# Mutating an antibody Fv against a TumE family protein

The target is a toxin-antitoxin system TumE family protein from Oculatella sp. LEGE 06141, possibly a single domain of it.

Target sequence: MLDGEIGCLGGLVIRVEKLIRIVSQDPQEPLVQTEWYAYNASLRNNHNIFRYDNQDEDFNFRLGHADPHHKHTFDWCTGNELSESPLWVGAEKWPTLGDVLHELEDWYWKHKELLSNPEDYPELDLR

Starting Fv, with each chain numbered sequentially: VH: EVQLQQSGAELVKAGASVKLSCPASGLTSTNYKMHWVKQRPEQGLEWIGRIEPSKWIKKFDPKFQGKATITADTSSNTAYLQLSSLTSEDTAVYYCARVDKDGEIYWGQGTTLTVSS VL: DIQMTQSSSSFSVSLGDRVTITCKATEDLDEGLAWYQQKPGSAPRLLISGADELETGVPSRFSGSGSGKDYTLSITSLQTEDVATYYCQQYYDSIYTFGGGTKLEIK

In silico complex, binder last:
């Protein structure tokens, strides 16, 4: 179980929760597989920007989807989830942590002028 | 068993705000959704919105955006519904409903809100 | 938003009747539909989820069916305690909506 936060420029935060499992048969070939994940990008005031996860939704009613990979999107000013959210992203396109960091960086540069403290960079790392 | 004991009836003047509470007891799960539902006198049910406290996900029917705010206090296991700029249209019974991750649903008894002129 | 329509706002019924309540959606729900019962002064009670899955403790005279946009709730032998208002509710979309309700009245 991996659990932590990554501080980013502009006071942005990525919350990471990840369960990995060792799936190798034996002895000198360790293979790992992600069992489930959540990558949550937010402002420090708990206003979410976007979230990727593969967790089940209520009642799990979409029988035509083989995997639960989806993206939540938010109005970052209010923290409210947008009407068109969540979106199914599929097993071939679910992001790595690196992909999430790039997406948040792109978001920052697009919204920099709207942020109250765009030059804030938390140097506190959780390592 | 999970029980939701909603706050008591409210009589509030038009133009004011009100905050209704839904404390939960008998909890068996920490991963849940809390919904709020409105029912005007002799009318049907309207879904207002929900909160997933552990993920900070909040979702509202567009008709209630700007009118309603949903919050939760995980330390006291209480969800709240705040209604602003009250009008006579806000006179209703308000229900909270908790859905646990296994799909079990628990309803509060409802809180009657009366908005006076 | 997905709109839910219950075509009848009320039915006059007799004890022992077979009663069928219909619900129509503006979009396919893929069986993401629930039925609720509500008696005056009480909170709604979940009867059926997934269009046809009977909740624990609900009498077997209740059943649900349907797919796509069209769903039904059936009561095969109406009892006194079944006199109530019935709502369909979709949860296929992330914004949930209820039907307008169908009230059962004796005679």
């Amino acid at each position: 179980m991996l659990d932590g936060e990554i501080g980013c420029l502009g006071g942005l935060v990525i919350r990471v929760e990840k369960l990995i499992r060792i799936v190798s048969q034996d002895p000198q070939e360790p293979l790992v597989q992600t069992e489930w994940y959540a990558y949550n990008a937010s402002l420090r005031n708990n206003h979410n920007i976007f979230r990727y996860d593969n967790q089940d939704e209520d009642f799990n009613f979409r029988l035509g989807h083989a995997d639960p990979h989806h993206k939540h999107t938010f109005d970052w000013c209010t923290g409210n989830e947008l009407s068109e959210s969540p979106l199914w992203v599929g097993a071939e396109k679910w992001p790595t942590l690196g992909d999430v960091l790039h997406e948040l960086e792109d978001w920052y540069w697009k919204h920099k002028e709207l942020l109250s403290n765009p030059e804030d960079y938390p140097e506190l790392d959780l390592r | 068993e999970v029980q939701l004991q909603q706050s008591g009836a409210e009589l509030v003047k038009a133009g004011a705000s009100v905050k209704l509470s839904c404390p939960a007891s008998g909890l068996t799960s920490t991963n849940y959704k809390m919904h709020w539902v409105k029912q005007r006198p002799e009318q049907g049910l309207e879904w207002i919105g929900r909160i997933e406290p552990s993920k900070w996900i909040k979702k509202f029917d567009p008709k209630f955006q700007g009118k309603a705010t949903i919050t939760a206090d995980t330390s006291s296991n209480t969800a709240y519904l705040q209604l602003s700029s009250l009008t006579s249209e806000d006179t209703a019974v308000y229900y909270c409903a908790r859905v646990d991750k296994d799909g079990e649903i628990y309803w509060g008894q409802g809180t009657t809100l009366t908005v006076s002129s | 938003d997905i709109q839910m329509t219950q075509s009848s706002s009320s039915f006059s019924v007799s004890l022992g009747d077979r009663v069928t309540i219909t619900c129509k959606a503006t979009e396919d729900l893929d069986e993401g539909l629930a039925w609720y019962q509500q008696k005056p002064g009480s909170a709604p009670r979940l009867l059926i989820s997934g269009a046809d899955e009977l909740e624990t403790g609900v009498p077997s005279r209740f059943s649900g069916s349907g797919s796509g946009k069209d769903y039904t709730l059936s009561i095969t032998s109406l009892q006194t305690e079944d006199v109530a208002t019935y709502y369909c509710q979709q949860y296929y979309d992330s914004i949930y909506t209820f039907g307008g309700g169908t009230k059962l009245e004796i005679k």

All structures and binding changes described here are computed predictions, not experimental observations.

Round 1. Light Gly32→Ile/Tyr91→Arg scores below the starting design, which remains the working design. Light Tyr91 originally rests against the target's Phe59 and Phe61, while light Gly32 only grazes Phe61. The mutant cannot be placed reliably, so the cause is uncertain, but a charged arginine may be a poor partner for these aromatic rings.

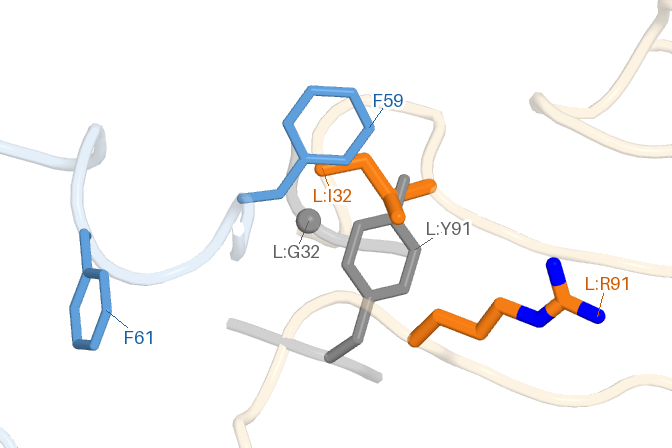
Light Tyr91→Arg/Gly32→Ile with target Phe59 and Phe61, showing old side chains in gray, new ones in orange and target residues in blue. Each close-up shows one of several predicted models, with close polar atoms joined by dashes; the discussion ignores those that don't recur across predictions.

Round 2. With heavy Trp56→Asp/Val99→Gln, the modelled interaction gets stronger, and both mutations enter the working design. Heavy 56 gives up its packing against target Asn46 but keeps its backbone hydrogen bond to target Asn48, suggesting that the large ring is dispensable. Heavy Gln99 lies against target Phe59, where valine only brushed target Asp58. Either change could be responsible.

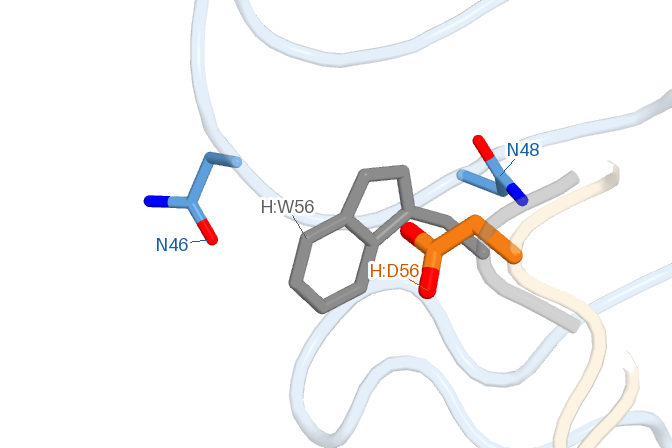
Heavy Trp56→Asp with target Asn46 and Asn48.

Round 3. Heavy Lys55→Arg/light Tyr96→Trp is predicted to bind better, and both are carried forward. Like the lysine, heavy Arg55 packs against the similarly charged target Arg51. However, it trades a hydrogen bond to target Gln55 for one to His72 and adds salt bridges to target Asp53 and Glu57. Arginine's broad guanidinium group can engage several partners at once, which plausibly explains the gain. Light 96 loses its contact with target Phe59, as does heavy Gln99, while heavy Arg50 pairs with target Glu81.

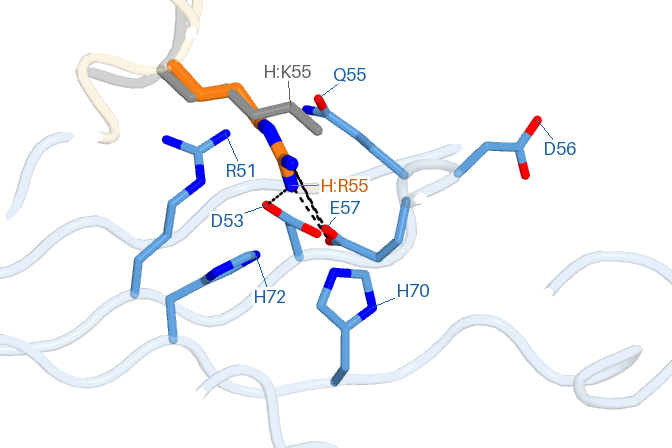
Heavy Lys55→Arg with target Arg51, Asp53, Gln55, Glu57 and His72.

Round 4. Heavy Lys59→Leu/light Ser94→Asn weakens the modelled interaction and is dropped. Heavy Lys59 lies along target Glu81 and Ser83 and hydrogen-bonds to the backbone of Ser83 and Ser85. Leucine has no side-chain donor and keeps only the Glu81 packing. The pose shifts and light Asn94 bonds to the target's Ser85 backbone, apparently without making up the loss.

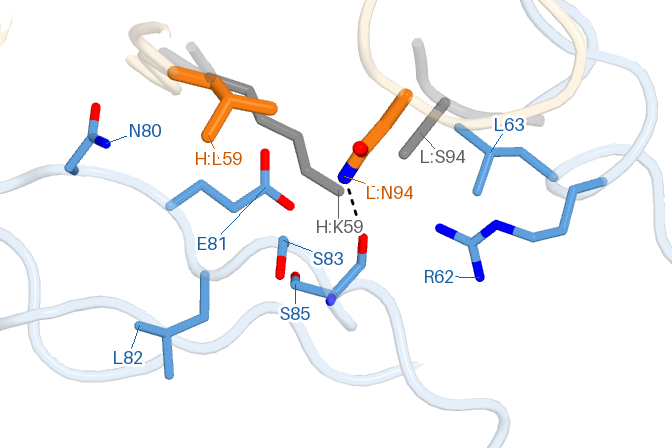
Heavy Lys59→Leu/light Ser94→Asn with target Glu81, Ser83 and Ser85.

Round 5. Heavy Arg55→Ser/Ile57→Leu scores far below the working design and is discarded. No dependable pose emerges, so only the old contacts offer clues. Serine lacks the reach and charge for the salt bridges of heavy Arg55. Leucine branches differently from heavy Ile57 and may fit poorly against target His72, Phe74 and Glu81.

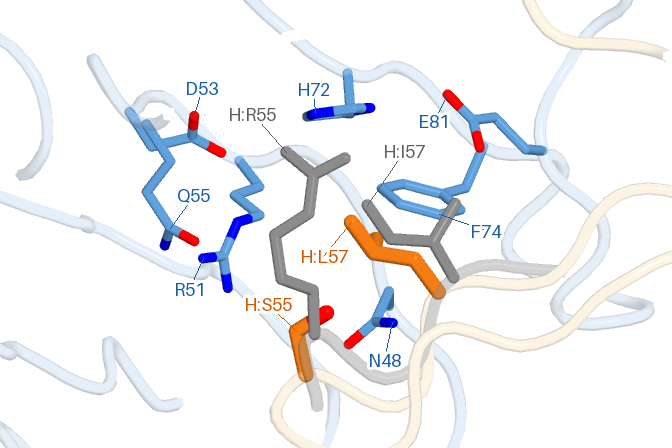
Heavy Arg55→Ser/Ile57→Leu with target Arg51, Asp53, His72, Phe74 and Glu81.

Round 6. Light Gly32→Leu/Tyr91→Leu leaves predicted binding about the same, and the working design stands. Light Leu32 reaches the target's Phe61 and Leu63, while light 91 moves from target Phe59 to Phe61. This greasy patch seems to accept leucines without rewarding them.

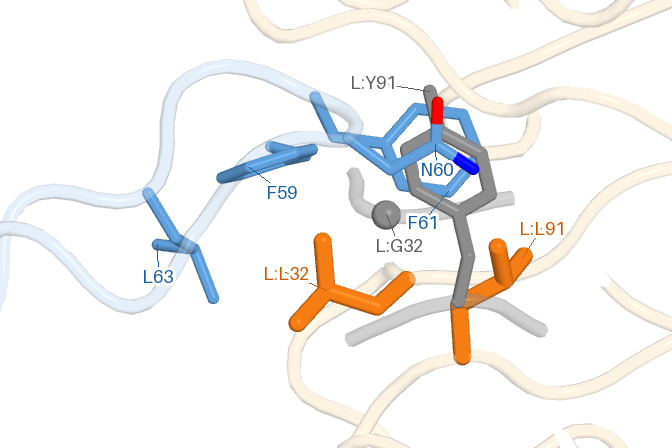
Light Gly32→Leu/Tyr91→Leu with target Phe59, Asn60, Phe61 and Leu63.

Round 7. Heavy Ile57→Asn/Lys58→His is predicted to bind far worse and is set aside. The model finds no convincing placement. Heavy Lys58 bonds to target Glu81 backbone to backbone, which histidine could also do in principle. Suspicion therefore leans toward heavy 57, where polar asparagine replaces the hydrophobic side chain lying on target His72 and Phe74.

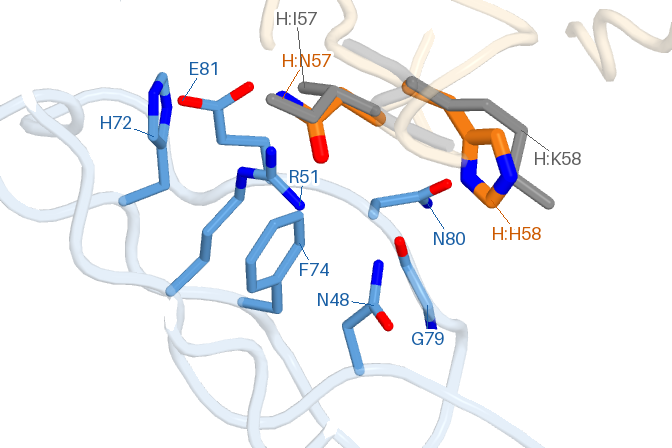
Heavy Ile57→Asn/Lys58→His with target His72, Phe74, Asn80 and Glu81.

Round 8. With heavy Arg55→Gln/Lys59→Arg, the modelled interaction gets much weaker, and neither mutation is kept. The pose is again unresolved. Neutral glutamine cannot form salt bridges with target Asp53 and Glu57. Arginine preserves the charge at heavy 59, but its wider tip may not suit the target loop around Ser83. These effects cannot be separated.

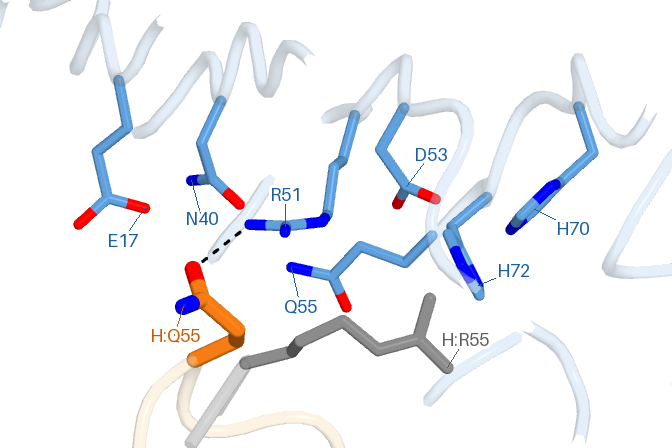
Heavy Arg55→Gln with target Arg51, Asp53, Gln55 and His72.

Round 9. Heavy Ile57→Val/light Leu29→Ile scores far below the working design, which is retained. There is no trustworthy pose to inspect. Light Leu29 has no stable contact with the target, so the likelier cause is the shortening of heavy Ile57 against target His72, Phe74 and Glu81. An indirect effect on the light chain loop remains possible.

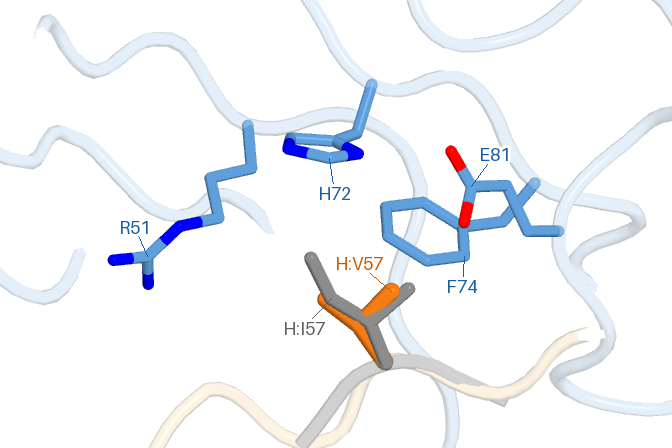
Heavy Ile57→Val with target Arg51, His72, Phe74 and Glu81.

Round 10. Heavy Asp56→Ser/Lys58→Tyr is predicted to bind worse and is not adopted. The backbone hydrogen bonds to target Asn48 and Glu81 survive. Heavy Tyr58 even adds packing on target Gly79 and Asn80 and a hydrogen bond to the Thr78 backbone. Yet the pose moves, separating heavy Lys59 from target Ser83 and heavy Lys33 from the target's Glu57 backbone. These losses may outweigh the additions.

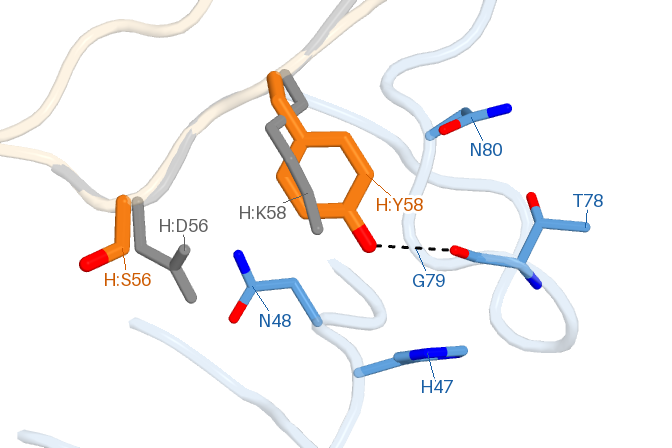
Heavy Lys58→Tyr/Asp56→Ser with target Asn48, Thr78, Gly79 and Asn80.

Round 11. Heavy Lys59→Asn/light Tyr92→Trp greatly weakens the modelled interaction, so the working design is unchanged. In a shifted pose, light Trp92 settles against target Phe61 and Arg62, and light Asp93 forms a salt bridge with that arginine. Heavy Asn59, however, hardly reaches target Glu81 and loses the bonds to the Ser83 and Ser85 backbone. Asparagine can donate hydrogen bonds but is probably too short here.

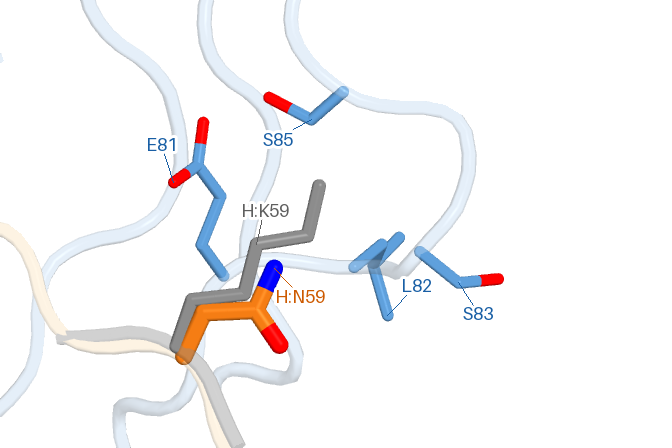
Heavy Lys59→Asn with target Glu81, Leu82, Ser83 and Ser85.

Round 12. Light Leu29→Phe/Tyr92→Phe scores level with the working design and is not taken up. Light 29 still makes no lasting target contact. As the pose adjusts, light 92 exchanges glancing contacts with target Asp58, Asn60 and Phe61 for packing on Leu63. The tolerance of phenylalanine at light 29 lends some support to heavy Val57 as the problem in round 9.

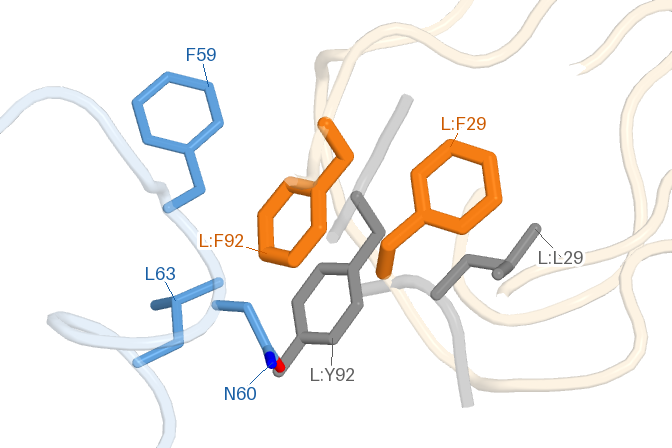
Light Tyr92→Phe/Leu29→Phe with target Phe59, Asn60 and Leu63.

Round 13. Heavy Asp56→Asn/Gly103→His scores above the working design, and both mutations are kept. Their own contacts do not explain this: heavy 56 retains its backbone bond to target Asn48, and heavy 103 has no persistent target contact before or after. The gain may come from a shift in pose. Heavy Asp102 now packs against target Phe59 and forms a salt bridge with Arg62, while heavy Arg50 switches from target Glu81 to Asp58.

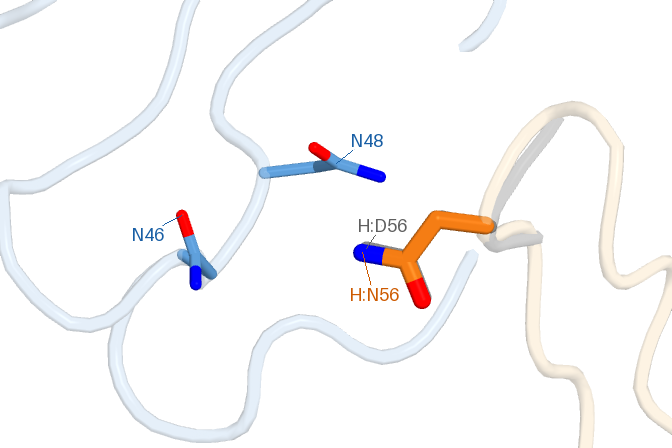
Heavy Asp56→Asn with target Asn46 and Asn48.

Round 14. Heavy Arg55→Lys/Lys58→Asn is predicted to bind worse and is rejected. Heavy Asn58 preserves the backbone bond to target Glu81. Heavy Lys55 stays beside the positive target Arg51 but loses the links to Asp53, Glu57 and His72. Heavy Asp102 also leaves target Phe59 and sits near the like-charged Asp58. Together with round 3, this suggests that positive charge alone is not enough at heavy 55.

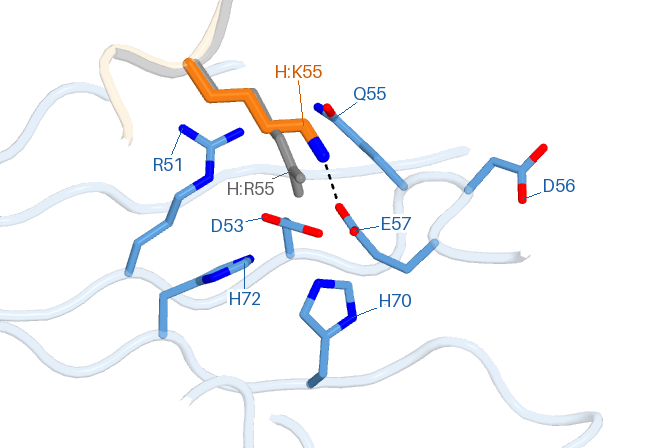
Heavy Arg55→Lys with target Arg51, Asp53, Glu57 and His72.

The best design overall comes from round 13 and carries heavy Lys55→Arg/Trp56→Asn/Val99→Gln/Gly103→His and light Tyr96→Trp. It is predicted to bind far better than the start, with moderate confidence in the modelled interface.

Its sequence: VH: EVQLQQSGAELVKAGASVKLSCPASGLTSTNYKMHWVKQRPEQGLEWIGRIEPSRNIKKFDPKFQGKATITADTSSNTAYLQLSSLTSEDTAVYYCARQDKDHEIYWGQGTTLTVSS VL: DIQMTQSSSSFSVSLGDRVTITCKATEDLDEGLAWYQQKPGSAPRLLISGADELETGVPSRFSGSGSGKDYTLSITSLQTEDVATYYCQQYYDSIWTFGGGTKLEIK

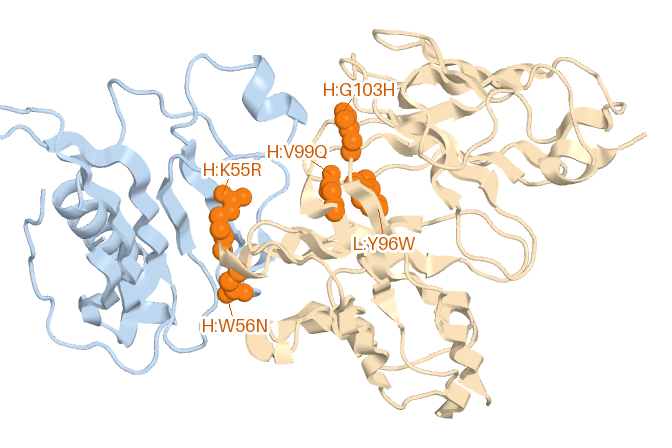
The whole final complex, with the target pale blue, the binder pale orange and side chains that differ from the start as orange spheres.

The predictions favor an interface carried by heavy CDR2, though mutations always came in pairs, so preferences at single positions are inferences. Heavy 55 wants arginine to reach target Asp53, Glu57 and His72. Heavy 57 wants isoleucine against target His72 and Phe74. Heavy 59 wants the long, slender donor of lysine for the target backbone from Leu82 to Ser85. Every round that replaces one of these residues scores lower, even with a close chemical relative.

Heavy 56 and 58 bond through the backbone, with asparagine and lysine in the best design. Around them, the model favors complementary charges: heavy Lys33 and Arg50 at target Asp58, and heavy Asp102 at target Arg62. The target's hydrophobic patch of Phe59, Phe61 and Leu63 tolerates aromatic or aliphatic light chain residues, while arginine at light 91 looks risky. Above all, the predictions argue against gaining peripheral contacts at the expense of heavy Arg55, Ile57 or Lys59.